# Redesigning a nanobody against a PqqD family protein

The target was an HPr-rel-A system PqqD family protein, or possibly one domain of it, from unclassified Candidatus Cloacimonadota. The site combined an exposed strand edge with a neighbouring, partly hydrophobic helical face.

Target sequence: MKTDKMKQLAISENGFIFDPETGYSYNVNETGHAIFKLLQKGMDKEAIAEQVIAEFDISKDHFDNDYEHFIQMLEALDLVEED

Starting nanobody (VHH, 126 residues): EVQLQASGGGLVQAGGSLRLSCAASGRGVSTRPMAWFRQAPGKEREFVTAISSRALISSYTDSVKGRFTISRDNAKNTVYLEMNSLKPEDTAVYYCATARLNRSGLRLRPEDVDYWGQGTQVTVSS

Predicted starting complex, target first:
Amino acid sequence: MKTDKMKQLAISENGFIFDPETGYSYNVNETGHAIFKLLQKGMDKEAIAEQVIAEFDISKDHFDNDYEHFIQMLEALDLVEED
Amino acid sequence: EVQLQASGGGLVQAGGSLRLSCAASGRGVSTRPMAWFRQAPGKEREFVTAISSRALISSYTDSVKGRFTISRDNAKNTVYLEMNSLKPEDTAVYYCATARLNRSGLRLRPEDVDYWGQGTQVTVSS
Repeated sequence: MKTDKMKQLAISENGFIFDPETGYSYNVNETGHAIFKLLQKGMDKEAIAEQVIAEFDISKDHFDNDYEHFIQMLEALDLVEED
Repeated sequence: EVQLQASGGGLVQAGGSLRLSCAASGRGVSTRPMAWFRQAPGKEREFVTAISSRALISSYTDSVKGRFTISRDNAKNTVYLEMNSLKPEDTAVYYCATARLNRSGLRLRPEDVDYWGQGTQVTVSS
């Protein structure tokens, strides 16, 4: 997964993202916001899991489902690239 | 099969607010993206907003950005559209919709939709 594009995108405190290449706007919820910002810092899935599980008090399985779903959505929206 | 029932439309003055609801039922509803489209008189049905199945991400057409908010409650199989700062240009029949396209993400076209609800009329007077 290549994150070069998403690292250059601004995300607001409320979770708004504007993609100037497409003109599309997105909003992420609190979990998506946390994952997005940690991806922008270059953290891997395991490091992100530790922080998100602790912050939101969710199970590992719940995090894995949310994370995989979120990555799938970012790829479908062309905000990240596949390897 | 999936059934979608939109409600909450009405007449409101410019600058006002409305909240639309869409009750969904059927197999696999909670695993699908949900969207709102609208159709103004004499125009094609257009995309307004969509939310992913786990509600982590949503998208908006440019004309409603910052004014409309989509949300969903998977326990109730219901999607909502909060509409604020309404303008006469928002006058339309609003349709809730769902799709099964795994590659489209949240950028839906009418041809990507699997199921349409009936519409609910929103009229914004100046």

Numbering ran sequentially along each chain, without an antibody scheme. All structures and binding changes came from computational prediction, and none was measured.

In the starting model, binder L56, S58 and Y60 paired backbone to backbone with target N29, N27 and S25. Binder I57 lay against target Y26, V28 and M73, and binder R54 formed a salt bridge with target D66. Each trial began from the best design so far, called the parent sequence.

## Trial 1: L56W, L106Y, R107Y

Following L56W, L106Y and R107Y, the target was predicted to be bound far worse than by the parent sequence. Binder L56 had nestled against target N29, D66 and F70, while binder L106 grazed target L77 and binder R107 paired with target D78. The variant could not be placed reliably. Tryptophan may have been too bulky, though no change was isolated.

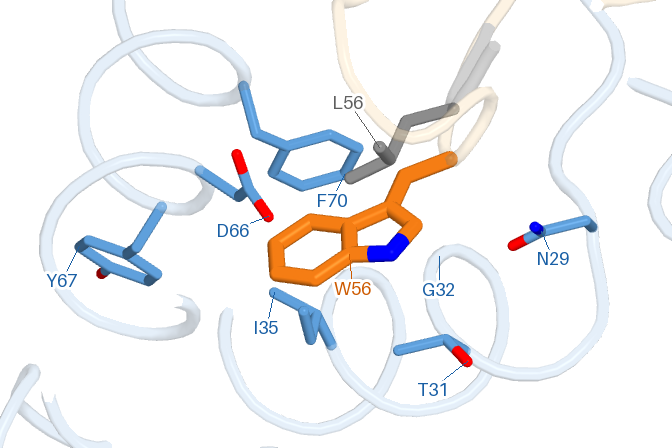
L56W near target N29, D66 and F70, with the old side chain gray, the new one orange and target residues blue. In every panel, a dashed line is a polar contact in that particular model; the discussion ignores those that don't recur across predictions.

## Trial 2: S52D, S58T, R103S

Where S52D, S58T and R103S were made, predicted affinity slipped. Binder D52 and T58 kept the hydrogen bonds to target H69 and N27, respectively, and binder position 103 still brushed target A76. Some packing against target H69 disappeared, but the contacts offered no clear explanation.

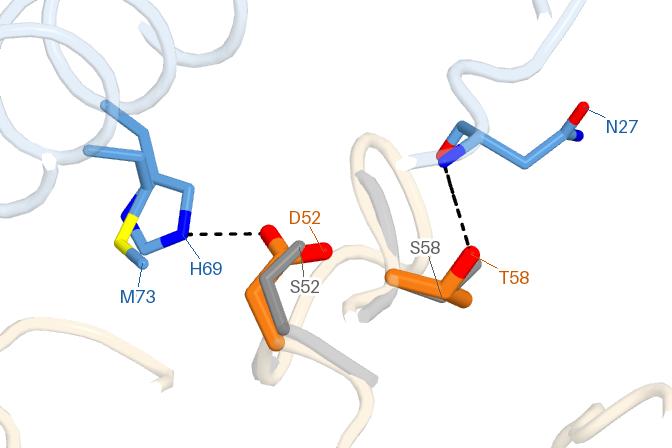
S52D and S58T with target N27, H69 and M73.

## Trial 3: R107I, L108R

What R107I and L108R produced was far tighter predicted binding. Binder R107 had lain against target Y24 and L77 and formed a salt bridge with target D78, whereas I107 made no lasting contact. Binder R108 took over the contact with target Y24, and binder L106 gained one with target Y26. Moving the arginine one position along may have seated CDR3 better against these aromatic rings. Both changes were carried forward.

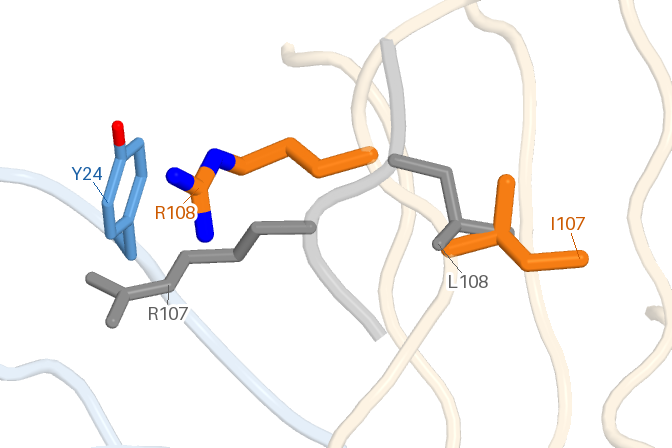
R107I and L108R beside target Y24, with the two binders superimposed.

## Trial 4: T31R, I57L, S58T

The set T31R, I57L and S58T was predicted to underperform the parent sequence by a wide margin. Binder I57 had sat among target Y26, V28, M73 and L77, and binder S58 had paired with target N27. Binder T31 had no regular partner. With no dependable model of the new complex, the cause remained open.

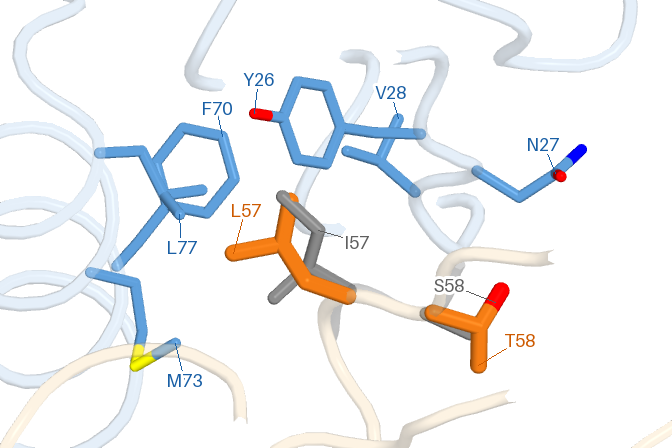
I57L and S58T with target Y26, N27, V28, M73 and L77.

## Trial 5: S58T, S104K, R108L

The S58T, S104K and R108L variant was expected to be far less able to bind, and its position on the target was uncertain. Binder S58 had paired with target N27, and binder S104 had only skimmed target A76. Removing binder R108 from target Y24 plausibly contributed.

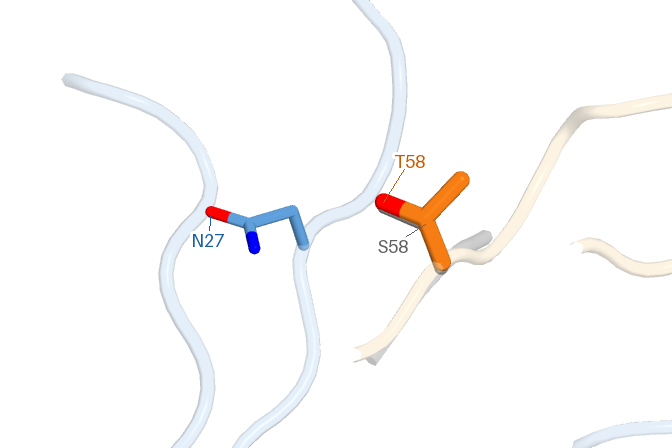
S58T beside target N27.

## Trial 6: S58T, R103S

Following S58T and R103S, the target was predicted to be bound less well. Binder T58 kept its backbone bond to target N27, position 103 stayed off the interface, and binder S59 gained a hydrogen bond to the backbone of target S25. These contacts did not explain the decline.

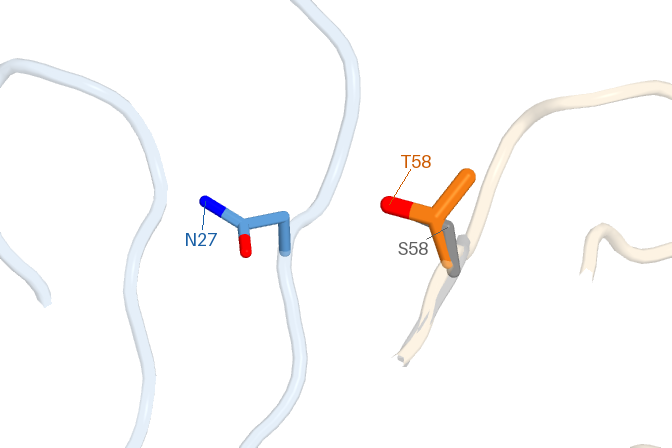
S58T with target N27.

## Trial 7: L56Y, I57N, L106M

Where L56Y, I57N and L106M were made, computed affinity fell sharply, and no trustworthy complex emerged. Binder L56 had lain against target F70, while binder I57 and L106 both covered target Y26, M73 and L77. A polar asparagine probably suited that greasy patch poorly, and tyrosine may have crowded its surroundings.

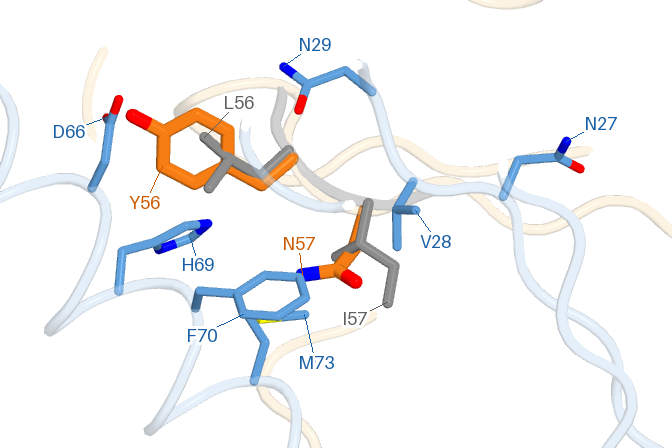
L56Y and I57N superimposed on the parent, near target V28, N29, F70 and M73.

## Trial 8: S52Y, R54Y, L106V

What S52Y, R54Y and L106V produced was far weaker predicted binding, with no reliable placement. Binder S52 had hydrogen-bonded to target H69, and binder L106 had rested on the hydrophobic patch. A ring at binder position 52 may not have fitted, and neutral Y54 could not replace the salt bridge to target D66.

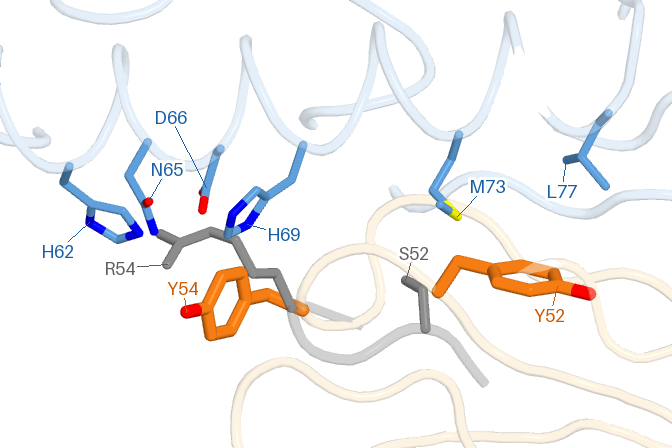
R54Y and S52Y with target D66, H69 and M73.

## Trial 9: R54G, L56I, S59G

Against the parent sequence, the set R54G, L56I and S59G ranked far lower in prediction, and its binding mode was unresolved. It removed the charge facing target D66, reshaped the side chain against target F70 and deleted one near target S25 and Y26. The glycines may also have loosened CDR2.

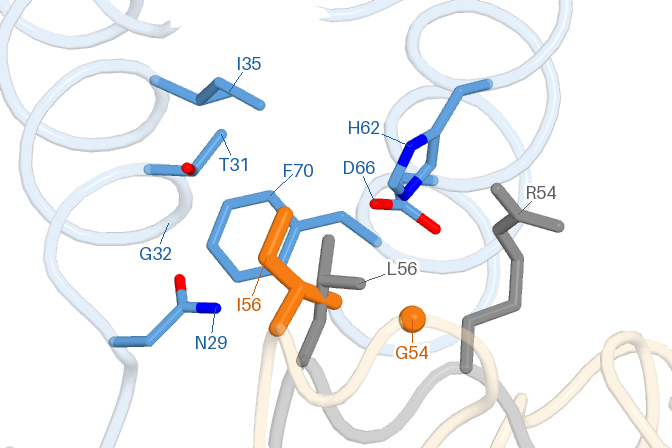
L56I and R54G with target N29, H62, D66 and F70.

## Trial 10: S52D, A99W, L106V

The S52D, A99W and L106V variant was predicted to be better able to bind. Binder D52 stayed against target M73 but lost the hydrogen bond to target H69. Binder V106 left the hydrophobic patch and only grazed target A76, while binder W99 made no consistent contact.

Elsewhere, binder F47, L56 and S59 gained packing against target Y24, T31 and L77, respectively, while binder L56 left target H69 and binder K65 lost a hydrogen bond to target S25. The benefit may have come from this resettling of the interface. All three changes were carried forward.

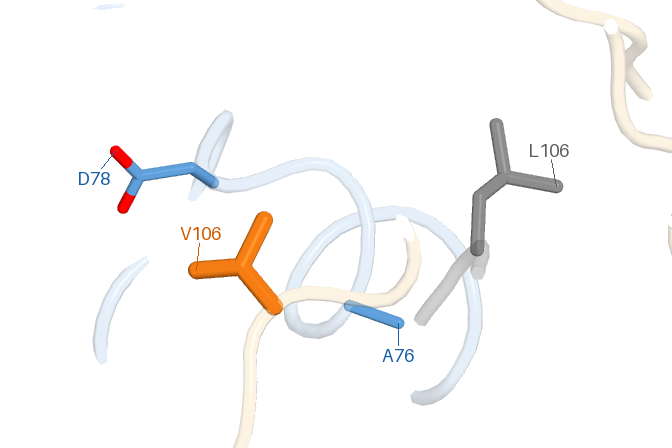
L106V near target A76 and D78, with the two binders superimposed.

## Trial 11: D52N, I57L

Following D52N and I57L, the target was predicted to be bound about as well as before. Binder N52 still met target M73, suggesting that the charge was not essential. Binder L57 remained in the hydrophobic patch, trading target Y26 for L74, while binder A55 lost its bond to target N29. The parent sequence was kept.

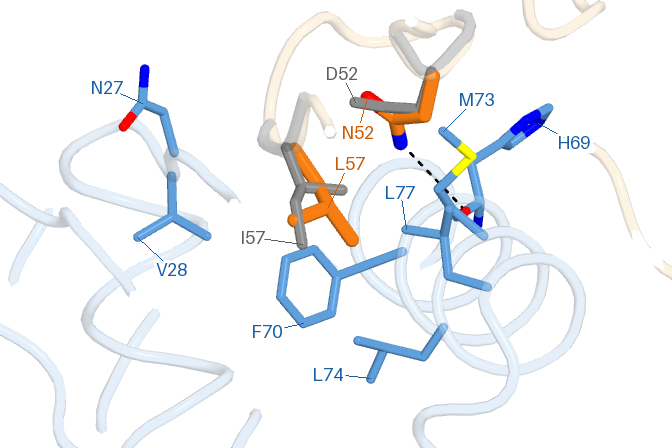
I57L and D52N with target V28, F70, M73, L74 and L77.

## Trial 12: T31R, R103S, V113I

Where T31R, R103S and V113I were made, predicted affinity climbed. Binder position 31 only brushed target H69 before and after, and positions 103 and 113 stayed off the interface, so the effect was presumably indirect. Binder S59 gained a bond to the backbone of target S25 and binder W99 reached target A76, although some packing was lost elsewhere. All three changes were carried forward.

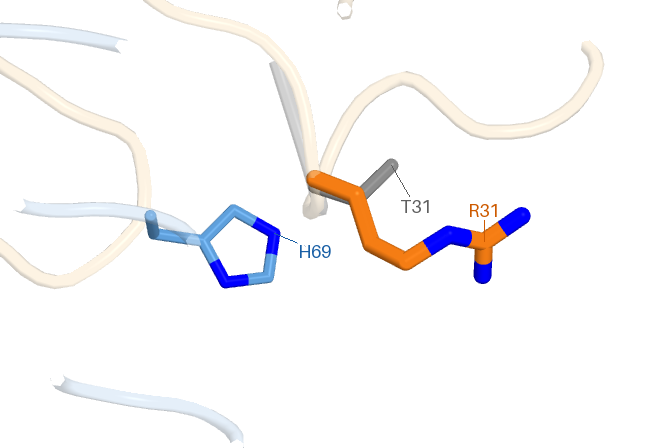
Binder change T31R beside target H69.

## Trial 13: L56S, I57L, S59D

What L56S, I57L and S59D produced was far weaker modelled binding and no credible complex. I57L had been tolerated in trial 11, which pointed toward the other changes. Serine offered little to replace leucine against target F70, and aspartate would have put a charge beside target Y26 and L77.

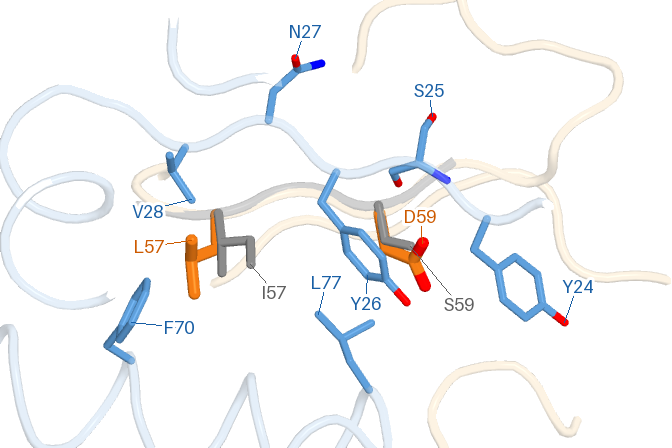
I57L and S59D superimposed on the parent, near target S25, Y26, F70 and L77.

## Trial 14: A50Y, S58Q, I107F

The set A50Y, S58Q and I107F was computed to fall far short of the parent sequence and could not be positioned with confidence. Binder A50 had grazed target M73, while binder S58 and I107 had made backbone bonds to target N27 and A76. Every replacement was larger, so crowding was a possible cause.

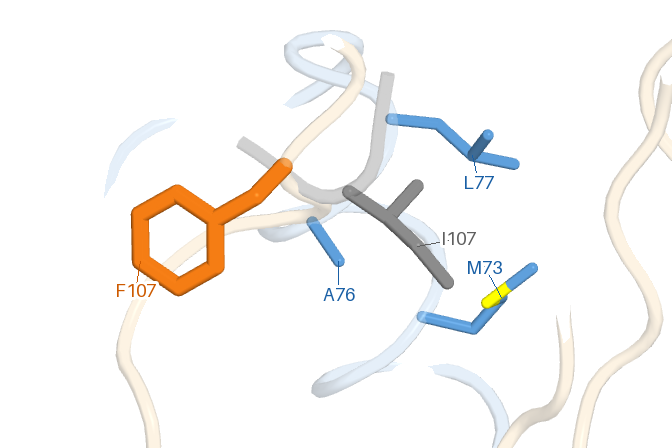
I107F superimposed on the parent, near target M73, A76 and L77.

## Trial 15: L56D, R108Y

The L56D and R108Y variant was expected to be far less able to bind, and no reliable complex was found. Binder L56 had touched target D66 and F70, where aspartate would probably face repulsion and partial burial. Binder R108, which had gripped target Y24 and L77, was removed too.

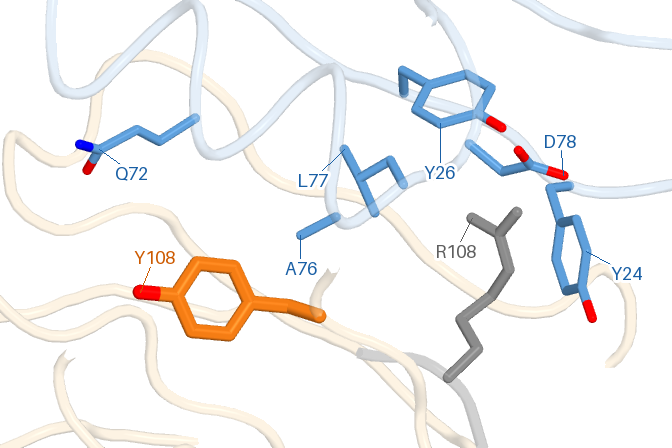
R108Y superimposed on the parent, near target Y24, L77 and D78.

## Trial 16: S59W, W99A, R108Y

Following S59W, W99A and R108Y, the target was predicted to be bound far worse. Binder W59 and Y108 still packed against the target but lost the hydrogen bonds to its backbone at S25 and L77. Binder A99 did not reach target A76, and binder I107 also let go of it. New bonds from binder D52 and S58 apparently did not compensate.

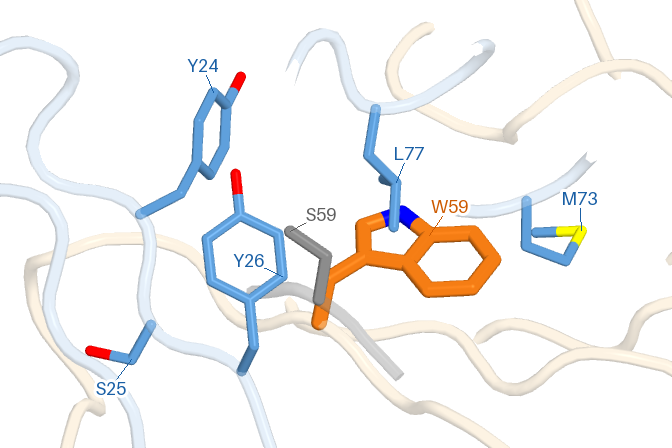
S59W with target S25, Y26, M73 and L77.

## The resulting design

The best design came from trial 12 and was predicted to bind far better than the start, with a confidently modelled interface. It carried T31R, S52D, A99W, R103S, L106V, R107I, L108R and V113I.

Final sequence: EVQLQASGGGLVQAGGSLRLSCAASGRGVSRRPMAWFRQAPGKEREFVTAIDSRALISSYTDSVKGRFTISRDNAKNTVYLEMNSLKPEDTAVYYCATWRLNSSGVIRRPEDIDYWGQGTQVTVSS

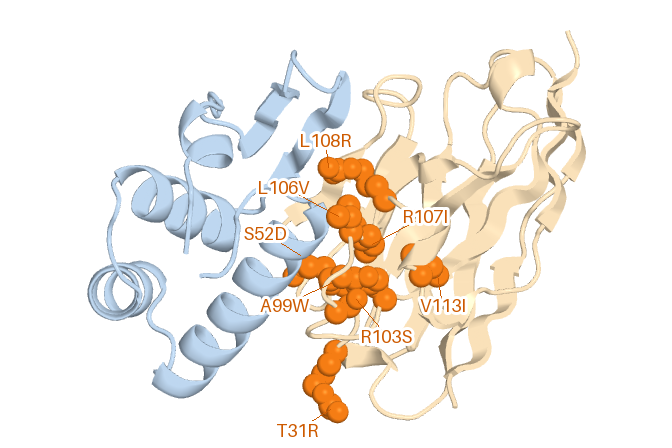
The whole final complex, with the target pale blue, the binder pale orange and side chains that differ from the start as orange spheres.

## What this target wants from a binder

The predictions favored backbone pairing of binder positions 56, 58 and 60 with target N29, N27 and S25. Along that segment, they favored arginine at 54 for target D66, leucine at 56 against target F70, and isoleucine or leucine at 57 in the patch around target V28, M73 and L77. Serine was preferred at binder 58 and at 59, where it hydrogen-bonded to the target backbone. Binder 52 accepted small polar residues, whether serine, aspartate or asparagine.

In CDR3, the predictions favored R108, which both lay on target Y24 and bonded to the backbone of target L77, with binder W99 and I107 covering target A76.

Because changes always came in groups, the cautions for individual positions remained inferences. The predictions disfavored replacing binder R54, L56 or R108, putting a polar residue at 57, exchanging the serine at 58 or 59, and adding aromatic bulk at 50, 52 or 107.